Side chains at the interface of a minibinder and ferrous iron transport protein A

The target is ferrous iron transport protein A from Clostridium, a small protein associated with bacterial iron uptake. Its binding site combines a stretch of beta sheet with the face of a neighboring helix.

Target sequence: MKLHEAELLSTVKVIDIKAQGELRRRFFDLGIIEGTDIKVLYGGPFGDPRAYLIRGTVIAIREEECEEIEVI

Starting minibinder, 77 residues: GRPKLREWVRIIWNFDSGDDVDEEFEDSLNFVKEFAKDDKKTIFEMSVINTPYSEYFGSPEDTDWSLFVFDVLVEDQ

Predicted complex (target, then binder):
Amino acid sequence: MKLHEAELLSTVKVIDIKAQGELRRRFFDLGIIEGTDIKVLYGGPFGDPRAYLIRGTVIAIREEECEEIEVI
Amino acid sequence: GRPKLREWVRIIWNFDSGDDVDEEFEDSLNFVKEFAKDDKKTIFEMSVINTPYSEYFGSPEDTDWSLFVFDVLVEDQ
């Protein structure tokens, strides 16, 4: 499933990054790589972007970016 | 009431350098406030910096992304 499809307060694991080039590298620098655990936190009043706990930091990730991240 | 723990939370908001920086800051600040509100936290301190993505991560490759990096001291309501 895509990252933004994950349930609130669940923990998911990254299995693939569809992004290419610069965006792929930026995900890597943020700690978003295959095998990374991501805890889905709550976002803004309309659910976008959402807060994600990744390696001890809360990162705001927009739905369009999450579409590039496959999780299980 | 009971004593409540205070903790520092780092929140990273990334945005395209071509976007309106003032609009991105307003959105990021609202995001931080809504995050605290939803978790029923009180914000006691907040700092923010705006930095190019490559400077924050020390990456040799330049990109079109920038960051707001918030450090927020929060306490359970």

On the target, the strands contribute L41, Y42, R50, A51, the run from T57 to A60, and R62, with P49 in an adjoining loop. The helix offers charged E22, R25, R26 and D29 alongside hydrophobic L23 and L30.

Every structure and binding effect here is computed, not measured. Each candidate is made from the best design so far, called the baseline, and compared with it.

We begin on the binder's first strand, where R10 rests against target T57 and shares a backbone hydrogen bond with target V58. Would R to Y at position 10 likely compromise the binder's hold?

Result: Yes, the predicted hold is far weaker. No reliable pose emerges, so we can only suppose that a rigid ring fits poorly where a flexible, charged chain lay.

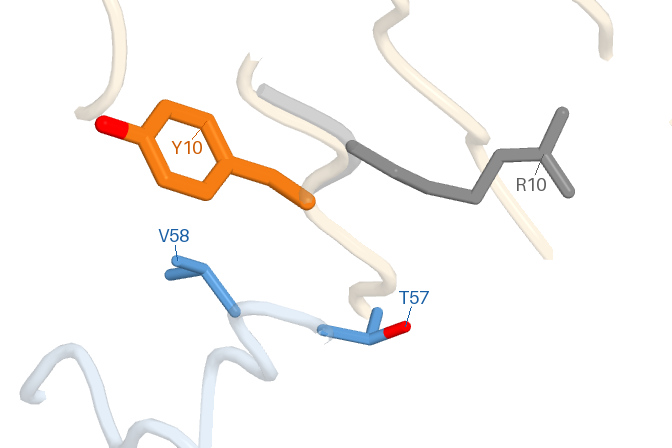
R to Y at position 10, overlaid on the baseline pose near target T57 and V58, with the old side chain gray, the new one orange and target residues blue. Dashes in these pictures mark polar contacts in a single prediction; the text goes by what most predictions agree on, which may be fewer bonds.

On the same strand, W13 lies against target P49 and A60. Would W to N at position 13 be a gain or a loss for binding?

Result: A large predicted loss, with the binder's placement uncertain. Small, polar asparagine probably cannot cover this nonpolar patch as tryptophan does.

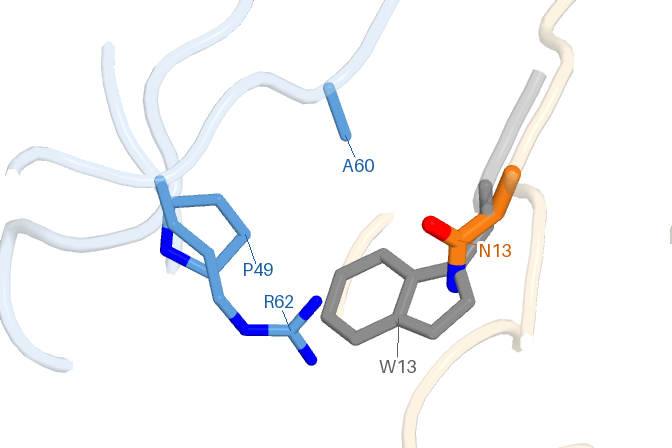
W to N at position 13, with target P49, A60 and R62.

In a binder loop, E61 leans on target R25 and forms a salt bridge with it. Briefly, how does E to W at position 61 affect binding?

Result: No appreciable effect is predicted, and the baseline stays. Tryptophan still lies against target R25, and contact between ring and arginine may repay the lost salt bridge.

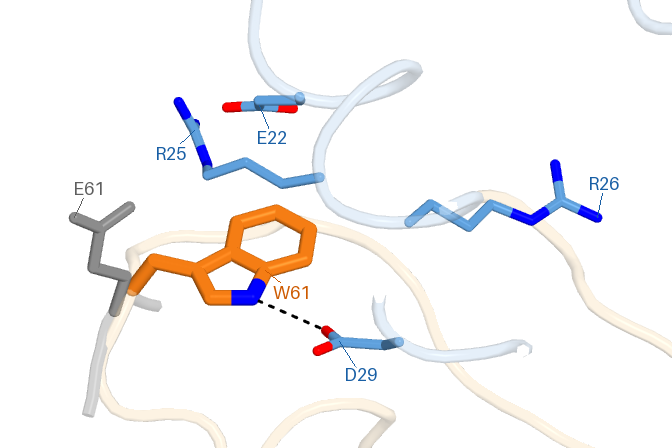
E to W at position 61, with target E22, R25, R26 and D29.

The next candidate combines F to L at position 15, E to F at position 61 and D to N at position 64. Binder F15, on the first strand, grazes target R62; in the loop, E61 pairs with target R25 and D64 just reaches target E22. What do these mutations do to the strength of the complex?

Result: They are predicted to weaken it greatly. With simultaneous changes and no trustworthy pose, we cannot blame any one mutation.

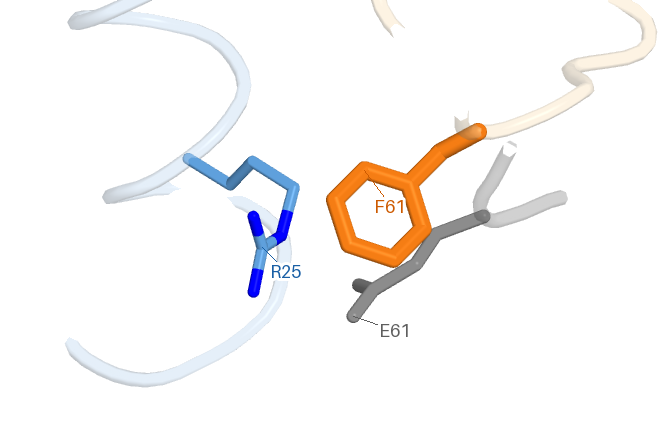
E to F at position 61, overlaid on the baseline pose beside target R25.

On the binder's first helix, E24 makes a salt bridge with target R62. Should E to V at position 24 be considered a gain-of-binding mutation?

Result: No, computed binding falls sharply, and the docking becomes uncertain. Valine cannot pair with arginine and is a poorer helix former, either of which could matter.

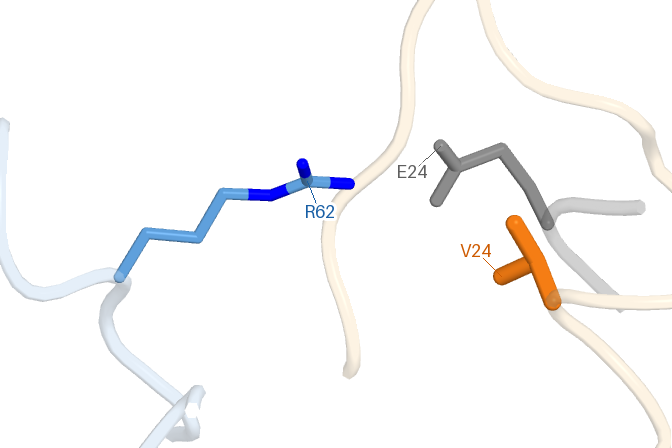
E to V at position 24, with target R62.

Farther along that helix, F31 nestles among target P49, R50, A51 and A60. Is F to Y at position 31 an improvement over the baseline?

Result: No, it is a long step backward in predicted binding. There is no dependable pose to inspect, but a snug site may offer the added hydroxyl neither room nor a hydrogen-bond partner.

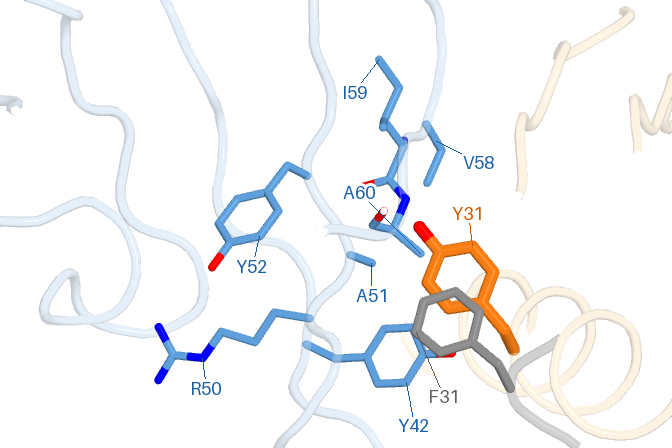
F to Y at position 31, with target Y42, R50, A51, V58 and A60 among the residues drawn.

Return to binder W13, which covers target P49 and A60. Would W to K at position 13 likely compromise the hold?

Result: Yes, severely in the prediction, which settles on no clear pose. Lysine has more reach than asparagine, yet both fare badly, suggesting that this patch needs a broad nonpolar surface.

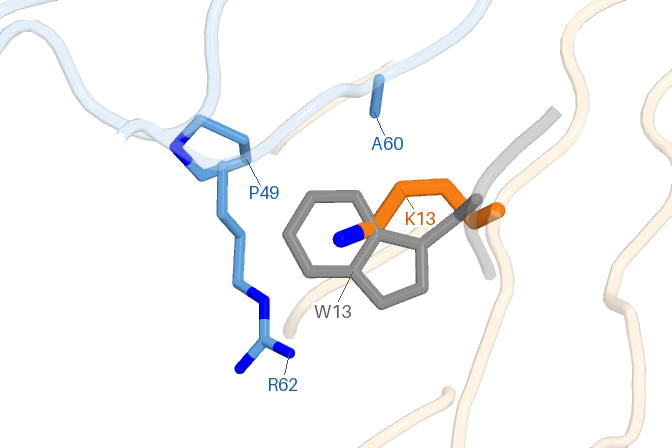
W to K at position 13, with target P49, A60 and R62.

Binder E34, on the first helix, touches target P45. Would E to G at position 34 be a gain or a loss?

Result: A large predicted gain, and this candidate becomes the baseline. Glycine only brushes target Y42, but binder F31 and F35 now both press against that ring. Although glycine usually destabilizes a helix, removing the side chain may let its neighbors seat better.

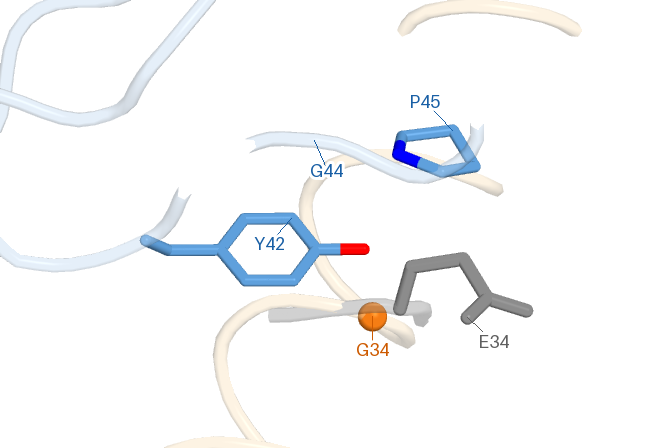
E to G at position 34, with target Y42, G44 and P45.

In this baseline, N14 on the binder's first strand hydrogen-bonds to the backbone of target A60, and to target R62 through both its side chain and its backbone. In brief, what does N to I at position 14 mean for binding?

Result: It improves modelled binding and is kept. Isoleucine retains the backbone bond to target R62 and meets target R26 and L30. Binder I12 gains contact with target I59, while binder W65 leaves target L23. The new nonpolar packing apparently outweighs the lost side-chain hydrogen bonds.

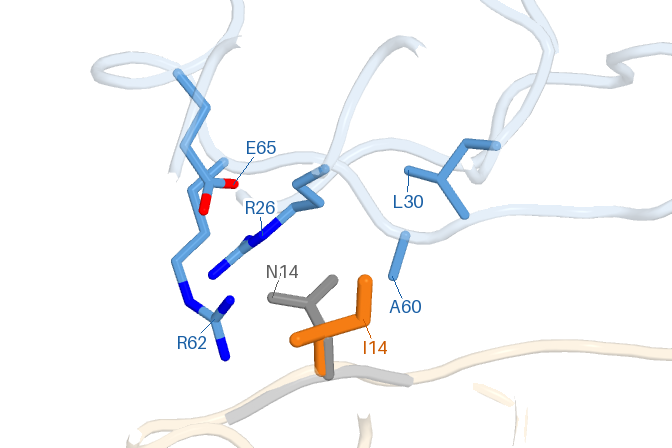
N to I at position 14, with target R26, L30, A60, R62 and E65.

Binder F35, on the first helix, now sits against target L41 and A51. What does F to L at position 35 do to the strength of the complex?

Result: It is predicted to strengthen it, and joins the baseline. Leucine contacts target Y42 and A51, and binder D39 also reaches Y42. A smaller hydrophobic side chain may let the helix settle around that tyrosine.

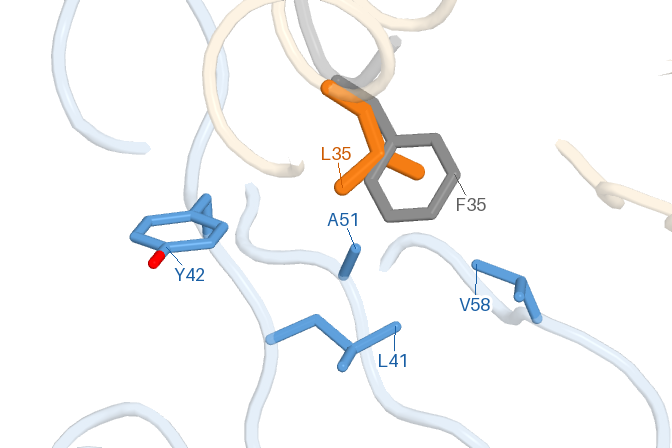
F to L at position 35, with target L41, Y42, A51 and V58.

Now take D to F at position 38, F to L at position 44 and D to I at position 62. Binder D38, on the first helix, touches target Y42, while binder F44 on the second strand and D62 in the loop have no lasting target contact. Should this count as a gain-of-binding candidate?

Result: No, predicted binding is about level, so the baseline stands. F38 spreads over target L8, L9, L41 and Y42, I62 meets target R25, and L44 stays out of the interface. Other contacts shift, with binder D39 losing target Y42. The broader contact does not explain the flat outcome.

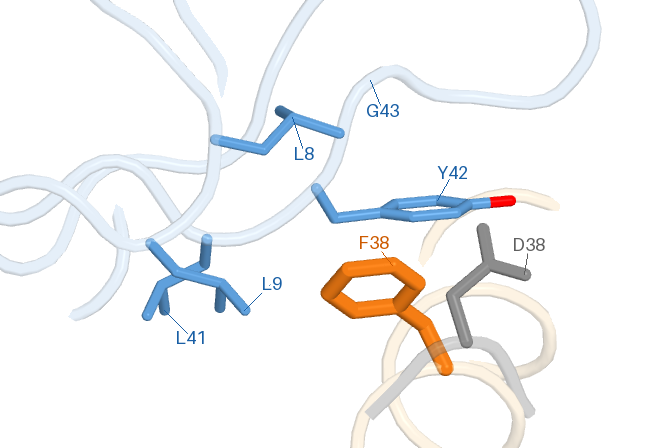
D to F at position 38, with target L8, L9, L41, Y42 and G43.

Binder D39, also on the first helix, rests on target Y42. Is D to Q at position 39 an improvement over the baseline?

Result: No, it is computed to be on par and is set aside. Glutamine hydrogen-bonds to the backbone of target L41, and binder F31 picks up target Y42, perhaps an even trade for the aspartate's contact.

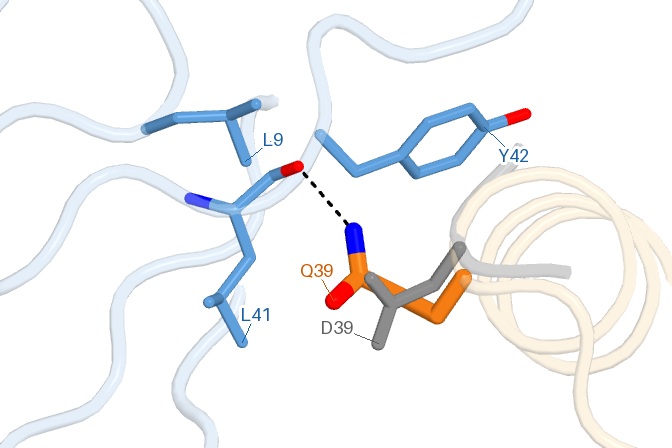
D to Q at position 39, with target L9, L41 and Y42.

Consider D to F at position 38, D to Q at position 39 and D to I at position 62 together. The first two aspartates touch target Y42, and the third has no regular partner. Would this combination likely compromise the hold?

Result: Unlikely; the hold is expected to tighten, and all three enter the baseline. F38 lies on target Y42, Q39 skims target L41, and I62 rests on target R25. Binder F31 gains target Y42 and binder E61 a salt bridge to target R25, though binder D64 approaches the like-charged target E22. Since these mutations appeared in neutral candidates, small benefits may be adding up, or the change at position 44 may have masked a gain.

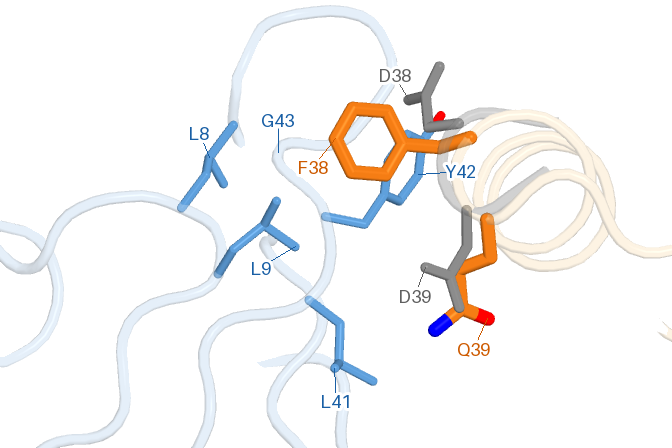
D to F at position 38 and D to Q at position 39, with target L8, L9, L41, Y42 and G43.

Another candidate carries E to Y at position 24, L to I at position 35 and F to H at position 57. Binder E24 pairs with target R62, binder L35 touches target L41, Y42 and A51, and F57 on the binder's second helix covers target D29 and L30. Would this be a gain or a loss?

Result: A heavy predicted loss, with no credible pose. Losing the salt bridge is a plausible cause, given the outcome with valine at position 24, but either other mutation could contribute.

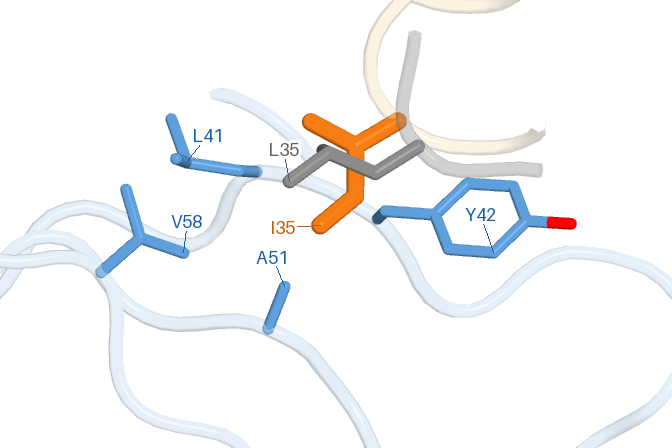
L to I at position 35, with target L41, Y42, A51 and V58.

Binder R10 still lies along target T57, its backbone bonded to target V58. Briefly, how does binding fare with R to M at position 10?

Result: It is predicted to suffer badly. Methionine keeps the contact with target T57, but the backbone bond is no longer seen, and binder W65 loses target E22. Since both tyrosine and flexible methionine do poorly, arginine's charge or polar tip may matter, though the contacts do not show how.

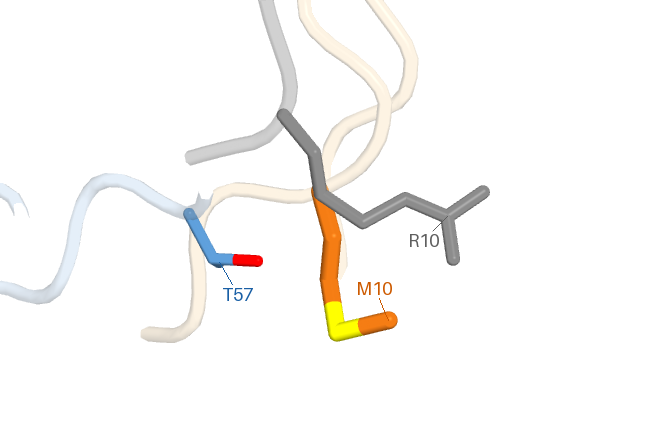
R to M at position 10, with target T57.

Binder F38 leans against target Y42. What does F to H at position 38 do to the strength of the complex?

Result: Nothing notable in the prediction, so phenylalanine stays. Histidine keeps the same contact, suggesting that a more polar ring can serve here too.

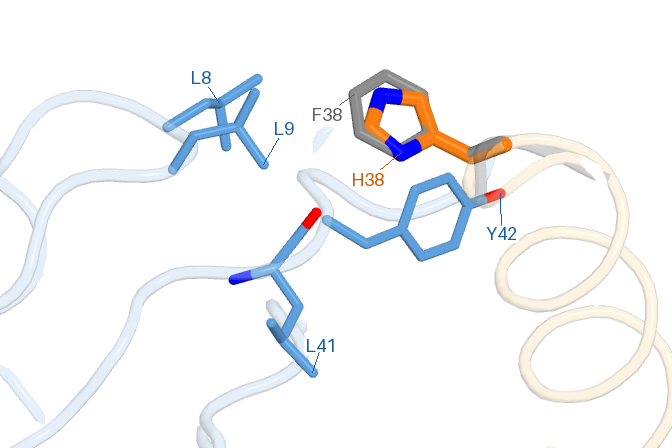
F to H at position 38, with target L8, L9, L41 and Y42.

On the binder's second helix, Y53 lies across target R26 and D29 and hydrogen-bonds to the latter. Should Y to R at position 53 be considered a gain-of-binding mutation?

Result: No, it loses a great deal of predicted binding. Arginine forms a salt bridge with target D29 but sits near the positive target R25. Binder D16 gains a salt bridge to target R26, while binder I12, S59 and I62 lose their contacts with target I59, D29 and R25, respectively. Repulsion and lost packing probably outweigh the new charge pairs.

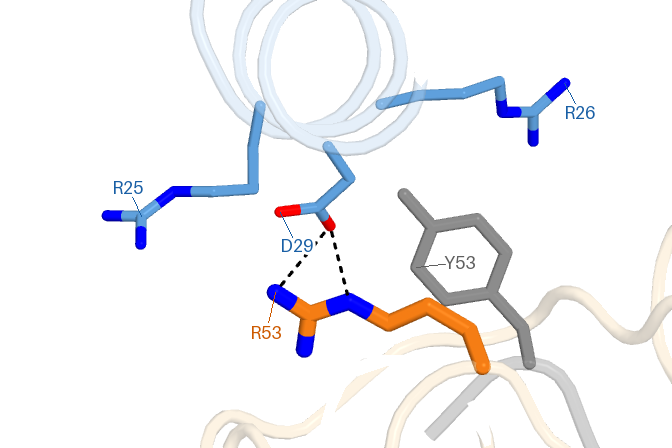
Y to R at position 53, with target R25, R26 and D29.

The best design overall is thus the baseline carrying I14, G34, L35, F38, Q39 and I62. It is predicted to bind far better than the start, and its interface is modelled with confidence.

Final sequence: GRPKLREWVRIIWIFDSGDDVDEEFEDSLNFVKGLAKFQKKTIFEMSVINTPYSEYFGSPEITDWSLFVFDVLVEDQ

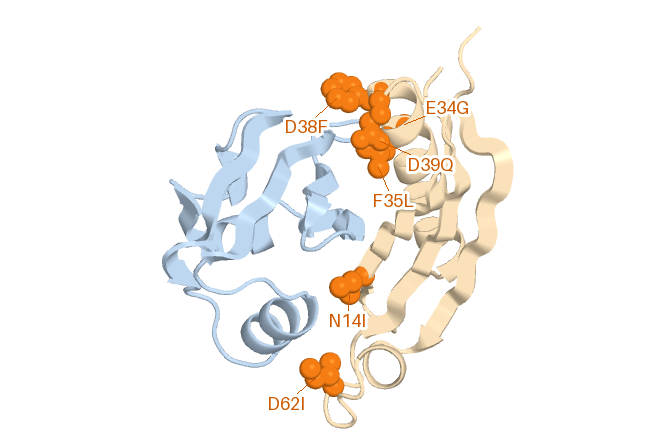
The final complex, with the target pale blue, the binder pale orange and the side chains that differ from the start shown as orange spheres.

What, then, does this target want? The predictions favor a binder strand, positions 10 to 14, that pairs its backbone with target V58 and A60. It carries arginine at 10, broad tryptophan at 13 over target P49 and A60, and nonpolar isoleucine at 14 toward target R26 and L30.

On the binder's first helix, they favor glutamate at 24 opposite target R62 and a close fit around target Y42: phenylalanine at 31, tiny glycine at 34, leucine at 35, and phenylalanine or histidine at 38. Against the target's helix, the favored design keeps aromatic Y53, F57 and W65, while position 61 tolerates either glutamate or tryptophan in the starting design. Binder F38, Q39 and I62 show a benefit only as a group.

The predictions argue against tyrosine or methionine at binder position 10, asparagine or lysine at 13, losing the acid at 24, adding a hydroxyl at 31, and putting a positive charge at 53 beside target R25.